The nanobody covered a largely helical surface of bacterial phosphopantetheine adenylyltransferase, where a hydrophobic patch lay beside a polar region rich in serines and charged side chains. Its framework and first two CDRs spread over the patch and its edges, while CDR3 reached into the polar region.

Target sequence: MSVVNRRIAVYPGTFDPITNGHIDLVSRAAPLFESIVVGVAQSPSKGPSLPLQQRVALAREALCQHENVQVIGFDTLLAHFVRHVGAGVLLRGLRAVSDFEYEFQMASMNRHLIPEVETLFLTPAEQHSFISSSLVREIARLGGDVSGFAPAAVVAALRQNL

Starting nanobody: EVQLLESGGGEVQPGGSLRLSCAASGFLLSEYAIHWYRQAPGKQREWVSTIAQSGRTLYAESVKGRFTISRDNAKNTLYLQMSSLRAEDTAVYYCARELGADDDEKVWGQGTLVTVKP

Modelled complex:
């Protein structure tokens, strides 16, 4: 019998790097749950630009103001990680209605793999809706200022690795 | 099926102008941040410009003041108006959209070649 806690949510992603959009979503979700686990995926097939341990450290620093938020790196299937945590909710962002088909397919797959877990969608604040990790990395690689899109520690880390 | 199709590339003299188009199908451009990227021979693909859902625009420093991104929601088409073109602007230009909620996944077009000749 799988025992899950519907008051614990997992927010998974590569977070390469964490951005103000991710931080906003966590800030909106934090008061809704007993705890949130931000799951930083190894994501070897995506070839992340920052190593897993650095992505975890940056996310922990960015989210440390939330007493009920943990950041945990994982290299297993998401379904196994969610079960290990014992979470009853999987959090995803939803920016537009046309994203729904993709996200519905992913949620349907997860319902098959971890039927005891519900997927919950949150919409981002409008000012953060265009921010992505890839955009932040690209602007930084070109010497641009990304201080409005990511925390200072993230900006510093991108400059050192670029 | 989601598709992006760039057009409008060609040869142009230094200091010249060119307008690129990106026709979208299978989704509404107004619902996504849409990007222009370019790839010069032997270089990595690099970001050029973005238009957000709200209409906010962003530009790489190397093109700021010379390039203008815009969209026509009625035609579901993205544009890049390029002026004061330089040899370093020679590249294949791509439009791209974010895919789902994943920050790193994109839908790409096939590209259109811009050549700035002496």
């Amino acid at each position: 019998m799988s025992v899950v806690n519907r008051r614990i949510a997992v927010y998974p992603g590569t977070f390469d790097p964490i951005t103000n959009g991710h931080i906003d979503l966590v800030s909106r979700a934090a008061p809704l749950f007993e705890s949130i686990v931000v799951g930083v995926a190894q994501s070897p097939s995506k070839g992340p630009s920052l190593p897993l341990q650095q992505r975890v450290a940056l996310a922990r620093e960015a989210l440390c103001q939330h007493e009920n938020v943990q950041v945990i790196g994982f290299d297993t299937l998401l379904a196994h990680f969610v079960r290990h945590v014992g979470a009853g909710v999987l959090l995803r962002g939803l920016r537009a209605v046309s994203d729904f088909e993709y996200e519905f397919q992913m949620a349907s797959m997860n319902r098959h793999l971890i039927p005891e877990v519900e997927t919950l969608f949150l919409t981002p604040a409008e000012q953060h809706s265009f921010i992505s990790s890839s955009l932040v990395r690209e602007i930084a690689r070109l010497g641009g200022d990304v201080s409005g899109f990511a925390p200072a520690a993230v900006v510093a880390a991108l400059r050192q690795n670029l | 099926e989601v598709q992006l199709l760039e057009s409008g590339g060609g040869e142009v003299q230094p200091g010249g102008s060119l307008r690129l188009s990106c026709a979208a199908s299978g989704f509404l451009l107004s619902e996504y941040a849409i990007h222009w990227y370019r790839q010069a021979p032997g270089k990595q693909r690099e970001w050029v410009s973005t238009i957000a859902q709200s209409g906010r625009t962003l530009y790489a420093e190397s093109v700021k003041g010379r390039f203008t991104i815009s969209r026509d929601n009625a035609k579901n088409t993205l544009y890049l108006q390029m002026s004061s073109l330089r040899a370093e602007d020679t590249a294949v230009y791509y439009c791209a959209r974010e895919l789902g909620a994943d920050d790193d996944e994109k839908v790409w077009g096939q590209g259109t070649l811009v050549t700035v000749k002496p």

Residues are numbered sequentially along each chain, without an antibody numbering scheme. All structures were computed rather than measured, as was every verdict on whether a swap strengthened, weakened or maintained binding. Each variant was made from, and compared with, the parent sequence, meaning the best design up to that point. Swapped residues always belong to the binder.

## Variant 1: Asp103→Ser

Asp103, in CDR3, lay against target Ser132 and Ser133, hydrogen-bonding to Ser133 and, through its backbone, to Ser134. With serine in its place, the design ranked far lower and could not be positioned reliably. A short, neutral side chain probably could not stand in for the carboxylate.

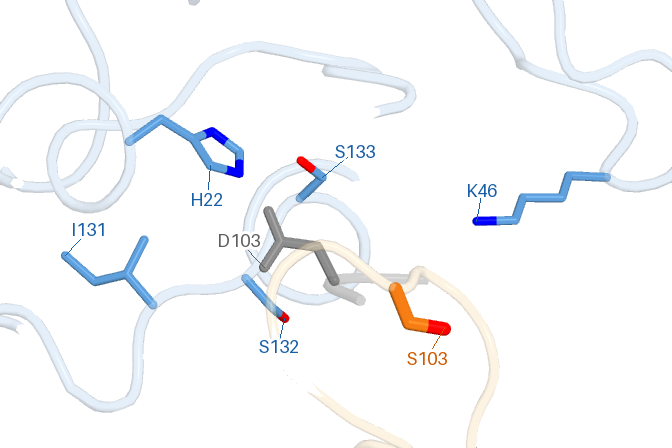
Asp103→Ser is shown with the old side chain in gray, the new one in orange and target residues, including Lys46, Ser132 and Ser133, in blue. Here and below, any dashes link polar atoms that lie close in one sampled model; the discussion ignores those that don't recur across predictions.

## Variant 2: Asp103→Asn

The same aspartate, beside the target's serines, was exchanged for its amide. This variant was inferior by the score, and Asn103 kept no consistent contact with the target. Because asparagine is nearly the same size, the loss suggested that the negative charge itself mattered.

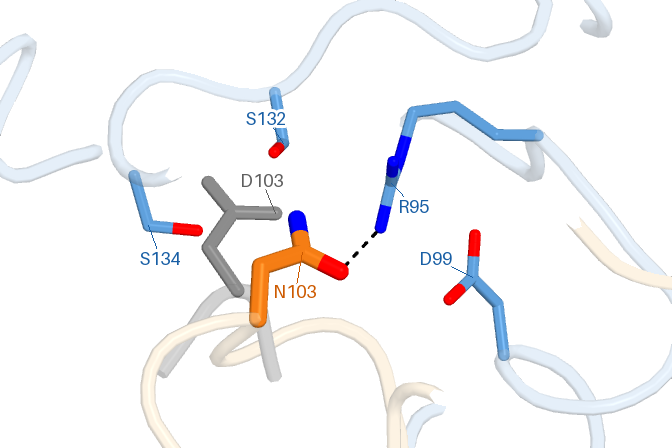
Asp103→Asn is shown with target Arg95, Asp99, Ser132 and Ser134.

## Variant 3: Ala52→Phe + Gly100→Tyr

Ala52 in CDR2 touched target Phe130, and the backbone of Gly100 in CDR3 hydrogen-bonded to target Arg95. Making both aromatic was expected to give a weaker binder. No dependable model of the complex emerged. Either ring might have been hard to accommodate, but their effects could not be separated.

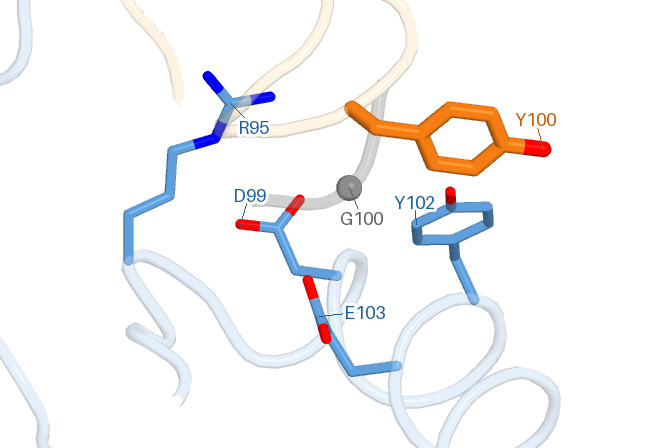
Gly100→Tyr appears with target Arg95, Asp99, Tyr102 and Glu103.

## Variant 4: Asp103→Lys + Asp104→Thr

These swaps removed neighbouring CDR3 acids, Asp103 at the target's serines and Asp104 in a salt bridge with target Arg137. The design ranked far below the parent sequence, and its placement was uncertain. Reversing one charge and removing the other plausibly left the loop ill matched to the basic residues nearby.

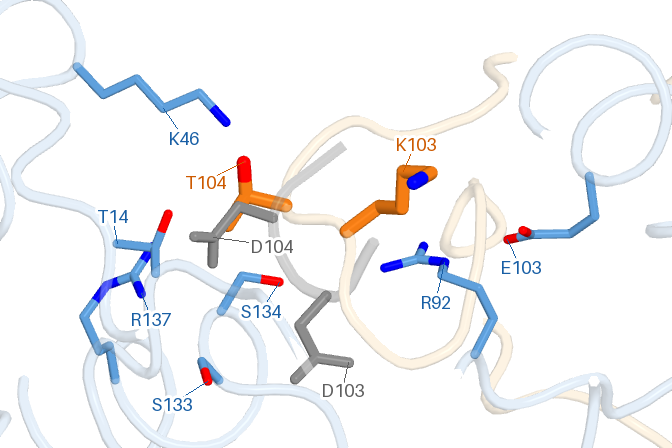
Asp103→Lys + Asp104→Thr is drawn with target residues including Lys46, Arg92, Ser133 and Arg137.

## Variant 5: Glu31→Leu + Leu99→Thr

Glu31 in CDR1 hydrogen-bonded to target Ser98, whereas Leu99 in CDR3 only grazed target Arg95. The double swap was far inferior by the score and yielded no trustworthy binding geometry. Leucine cannot make glutamate's side-chain hydrogen bond, although a β-branched threonine might equally have disturbed CDR3.

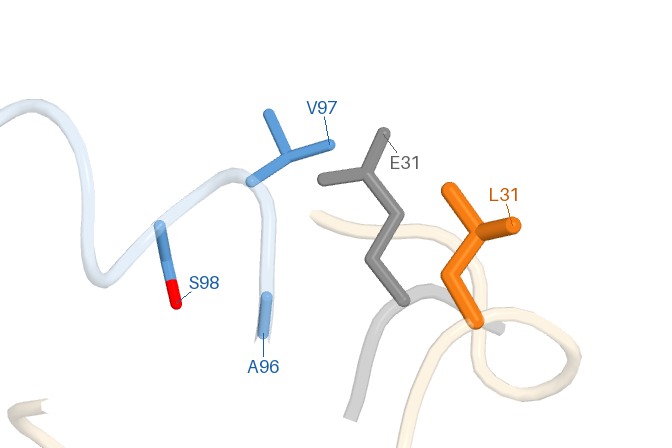
Glu31→Leu is shown beside target Ala96, Val97 and Ser98.

## Variant 6: Leu99→Val + Gly100→Pro

Both original residues met target Arg95, Leu99 lightly and Gly100 through a backbone hydrogen bond. A much weaker binder was predicted, with no well-defined position on the target. Proline lacks an amide hydrogen and, like valine, restricts the backbone, so the pair may have distorted the loop.

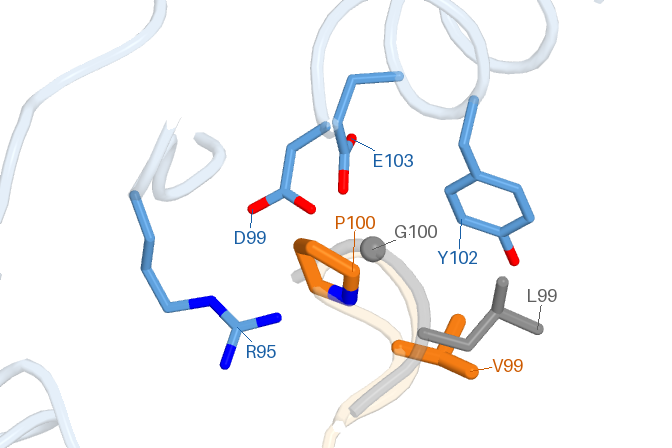
Leu99→Val + Gly100→Pro appears with target Arg95, Asp99, Tyr102 and Glu103.

## Variant 7: Glu98→Lys

Glu98 in CDR3 rested against target Arg95 and hydrogen-bonded to target Ser132. Reversing its charge sent the design far down the ranking. The complex could not be modelled with confidence, but repulsion from the arginine and loss of a hydrogen-bond acceptor were likely causes.

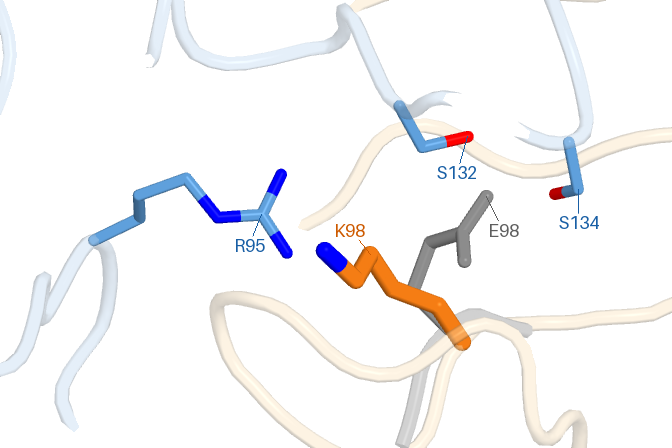
Glu98→Lys is shown with target Arg95, Ser132 and Ser134.

## Variant 8: Glu31→Arg + Asp103→Pro

Two acids were replaced, Glu31 at target Ser98 and Asp103 at target Ser132, Ser133 and Ser134. By the score, the result was greatly inferior, and no reliable contacts could be assigned. The earlier swaps of Asp103 made proline a reasonable suspect, though the arginine was never tested alone.

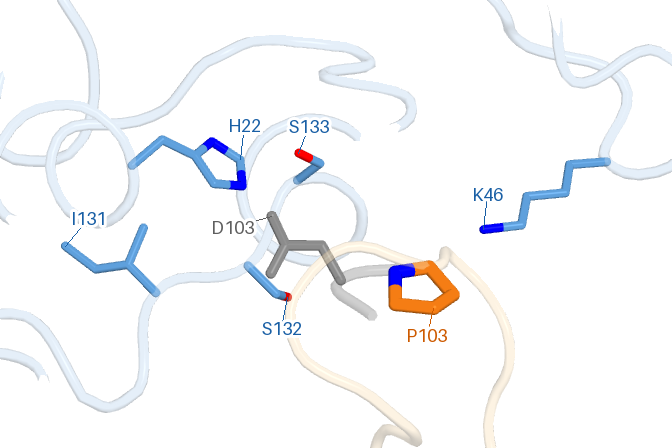
Asp103→Pro is drawn with target His22, Lys46, Ile131, Ser132 and Ser133.

## Variant 9: Arg56→Met

Arg56 in CDR2 leaned on target Phe130. The methionine variant ranked about level with the parent sequence and was not retained. Met56 still touched Phe130, suggesting that an aliphatic chain sufficed. Elsewhere, binder Arg97 gained a salt bridge to target Asp99, while binder Glu46 and Leu58 lost contact with target Leu142 and Phe130, respectively.

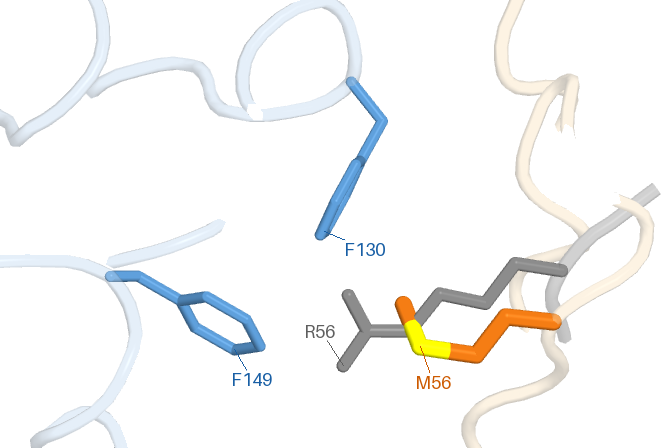
Arg56→Met is shown with target Phe130 and Phe149.

## Variant 10: Thr50→Met

Thr50 in CDR2 made only glancing contact with target Leu135. Swapping it for methionine left predicted binding essentially unchanged, so the parent sequence stood. The longer side chain reached target Phe130, and binder Glu98 formed a salt bridge with target Arg95. The contacts did not explain why these additions brought no benefit.

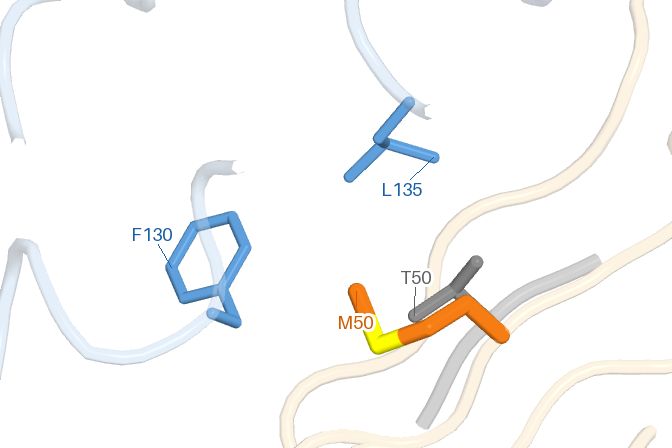
Thr50→Met appears with target Phe130 and Leu135.

## Variant 11: Ala101→Tyr

Ala101 in CDR3 touched target Gly93, and its backbone hydrogen-bonded to target Glu103. The tyrosine variant ranked higher and became the parent sequence.

Tyr101 nestled among target Leu25, Gly93, Arg95, Pro124 and Ser129 and hydrogen-bonded to the backbone of target Gly21. Next to it, binder Asp102 gained hydrogen bonds to target Tyr11 and the Gly93 backbone. The ring apparently filled a pocket that alanine had left vacant, with a polar partner available for its hydroxyl.

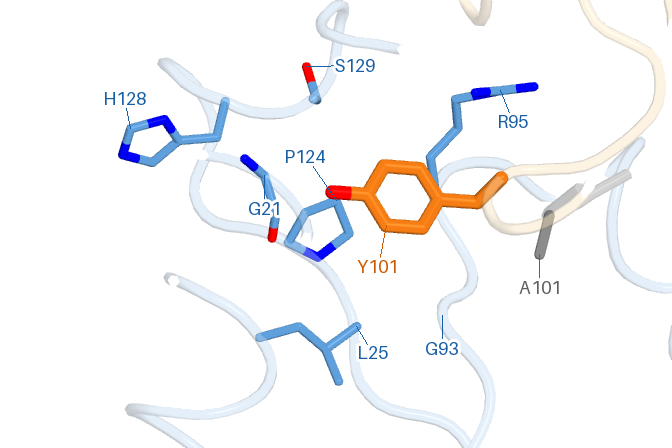
Ala101→Tyr is shown with target residues including Gly21, Leu25, Gly93, Arg95 and Pro124.

## Variant 12: Tyr32→Arg + Thr50→Tyr

In the new parent sequence, Tyr32 of CDR1 lay across target Arg95, Ala96, Ser98 and Asp99 and hydrogen-bonded to Asp99, while Thr50 brushed target Leu135. The variant was expected to be a far weaker binder, and its orientation was unresolved. Losing the flat ring at position 32 or crowding position 50 could each have been responsible.

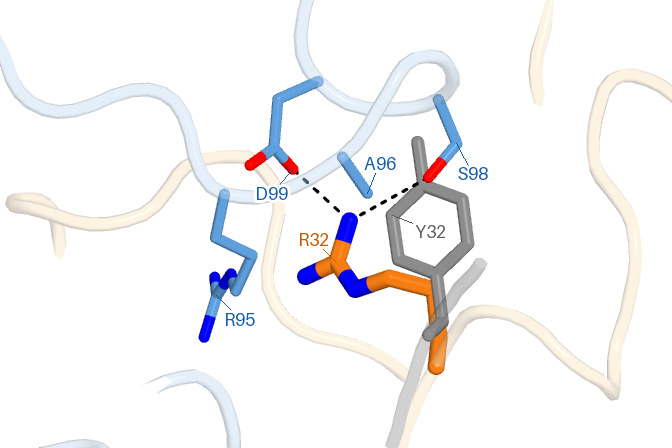
Tyr32→Arg is drawn with target Arg95, Ala96, Ser98 and Asp99.

## Variant 13: Gly100→Arg

Gly100 contributed only its backbone hydrogen bond to target Arg95. Arginine at this position proved far superior by the score and was carried forward alongside Tyr101.

Arg100 lay against target Tyr102 and Glu103 and formed a salt bridge with the latter, although it also approached the like-charged target Arg92. Binder Val2 now touched target Tyr102, and binder Tyr32 gained hydrogen bonds to the backbone of target Ala96 and Ser98. Hydrogen bonds from binder Tyr32 to target Asp99 and from binder Asp103 to target Tyr102 were lost. The new charge pairing and packing seemingly outweighed these costs.

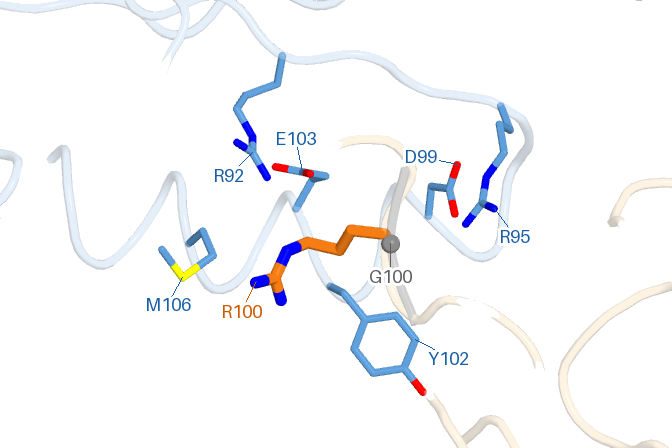
Gly100→Arg appears with target residues including Arg92, Arg95, Tyr102 and Glu103.

## Variant 14: Arg100→Tyr

The newly installed arginine, in contact with target Tyr102 and Glu103, was exchanged for tyrosine. This design ranked far lower. Tyr100 merely skimmed target Arg95 and Asp99, and the recent gains of binder Val2 and Tyr32 disappeared. Bulk alone therefore seemed insufficient, pointing to arginine's charge or flexible reach as the useful property.

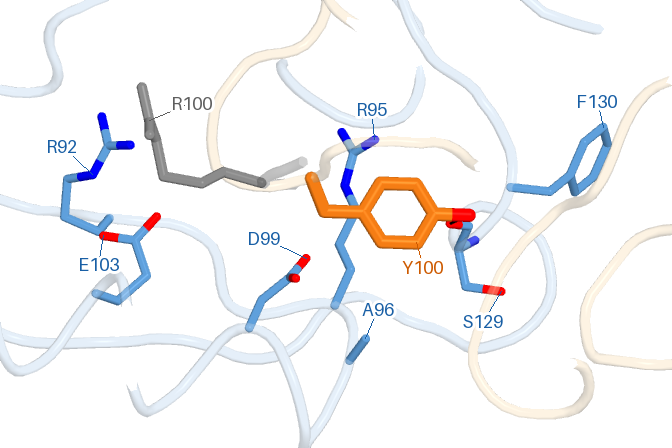
Arg100→Tyr is shown with target residues including Arg92, Arg95, Asp99 and Glu103.

## Variant 15: Leu99→Asn + Asp104→Thr

Leu99 now rested on target Tyr102, while Asp104 hydrogen-bonded to the backbone of target Ser133 and Ser134 and paired with target Arg137. Much weaker binding was predicted after the swaps, and no convincing complex was obtained. Loss of either the hydrophobic contact or the salt bridge might have accounted for this.

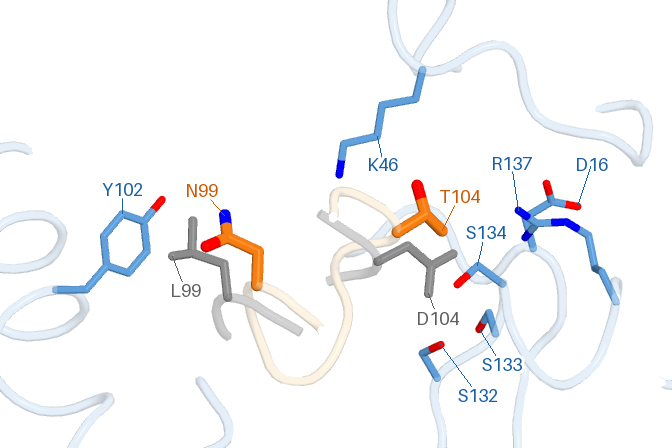
Leu99→Asn + Asp104→Thr is drawn with target residues including Tyr102, Ser133, Ser134 and Arg137.

## Variant 16: Lys106→Asn

Lys106, late in CDR3, hydrogen-bonded to target Ser134. With asparagine there, the design was far inferior by the score. The shorter side chain scarcely reached Ser134. Binder Val2 lost target Tyr102, and binder Tyr32 traded its bonds to the backbone of target Ala96 and Ser98 for one to Asp99, although binder Glu98 gained a salt bridge to target Arg95. The penalty may have reflected this wider shift as much as the local loss.

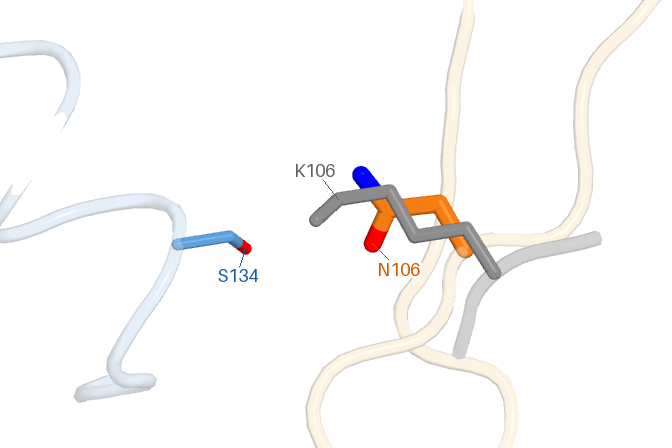
Lys106→Asn is shown beside target Ser134.

## Variant 17: Asp102→Ala

Asp102 in CDR3 formed a salt bridge with target Arg92 and hydrogen bonds to target Tyr11 and the Gly93 backbone, while sitting near the like-charged target Glu103. The alanine variant ranked far below the parent sequence. Ala102 offered only a backbone hydrogen bond to target His22, and binder Asp103 also lost its salt bridge to Arg92. The carboxylate's interactions were probably worth more than any relief from repulsion.

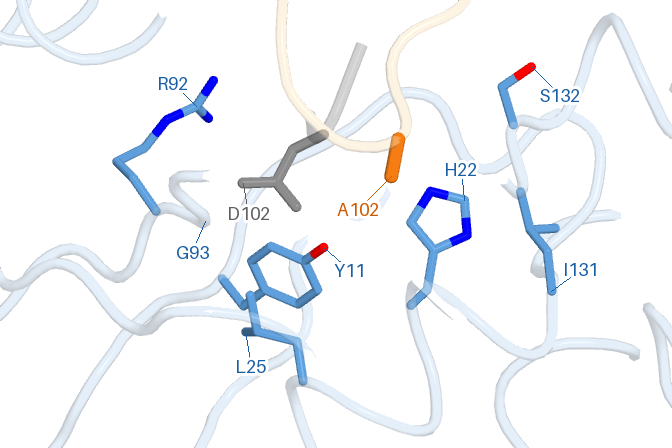
Asp102→Ala appears with target residues including Tyr11, His22, Arg92 and Gly93.

## Variant 18: Asp102→Glu + Lys106→Thr

These swaps lengthened the acid facing target Tyr11, Arg92 and Gly93 and replaced the lysine bonded to target Ser134. The variant was expected to be a stronger binder, and both swaps were kept.

Glu102 preserved the aspartate's contacts, whereas Thr106 hardly met Ser134. Binder Glu98 gained a hydrogen bond to that serine, and the backbone of binder Leu99 gained one to target Arg95. Binder Arg56 and Asp104 lost contact with target Phe149 and Ser133, respectively. The loop may have resettled in a way that compensated for the missing lysine, but neither swap could be credited alone.

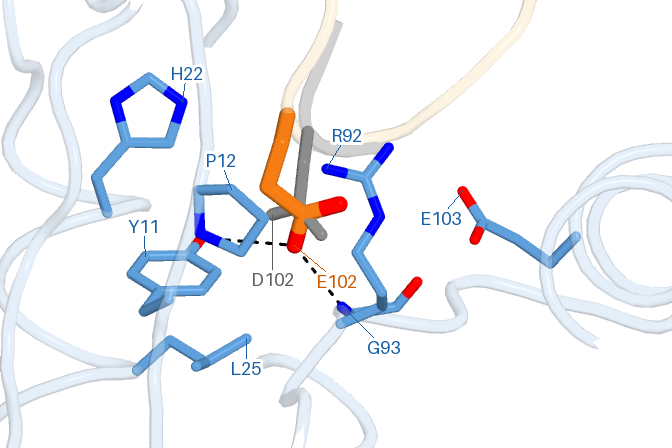
Asp102→Glu is shown with target residues including Tyr11, Arg92, Gly93 and Glu103.

## The resulting design and the target's preferences

Variant 18 was the best design overall. It carried Gly100→Arg + Ala101→Tyr + Asp102→Glu + Lys106→Thr and ranked far higher than the starting nanobody.

Final sequence: EVQLLESGGGEVQPGGSLRLSCAASGFLLSEYAIHWYRQAPGKQREWVSTIAQSGRTLYAESVKGRFTISRDNAKNTLYLQMSSLRAEDTAVYYCARELRYEDDETVWGQGTLVTVKP

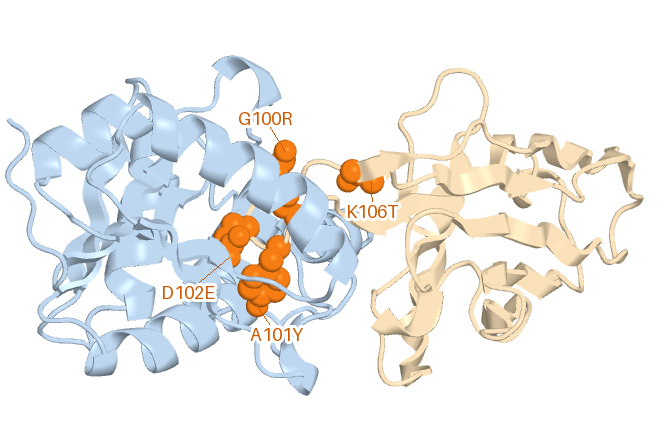
The whole final complex is shown with the target in pale blue, the binder in pale orange and the side chains that differ from the start as orange spheres.

The predictions favored an interface carried by CDR3. Tyrosine suited binder position 101, in the pocket lined by target Gly21, Leu25 and Pro124. Arginine was preferred to glycine or tyrosine at position 100, although its salt bridge to target Glu103 was absent from the final model, leaving the reason uncertain. Acids were favored at binder position 98, near target Ser132 and Ser134, at 102, against target Arg92, and at 103, which finally paired with target Lys46 and Arg92. Binder Tyr32, Leu99 and Asp104 also appeared worth keeping, but were changed only in pairs.

The hydrophobic patch was covered by binder Trp47 on target Leu135, Ile139 and Leu142, and by binder Ala33 and Ala52 on target Phe130. Methionine at nearby binder positions 50 or 56 brought no predicted gain. Above all, the predictions favored leaving the CDR3 acids negatively charged, and avoiding tyrosine at position 100, asparagine at 106 and, on the weaker evidence of paired swaps, proline within the loop.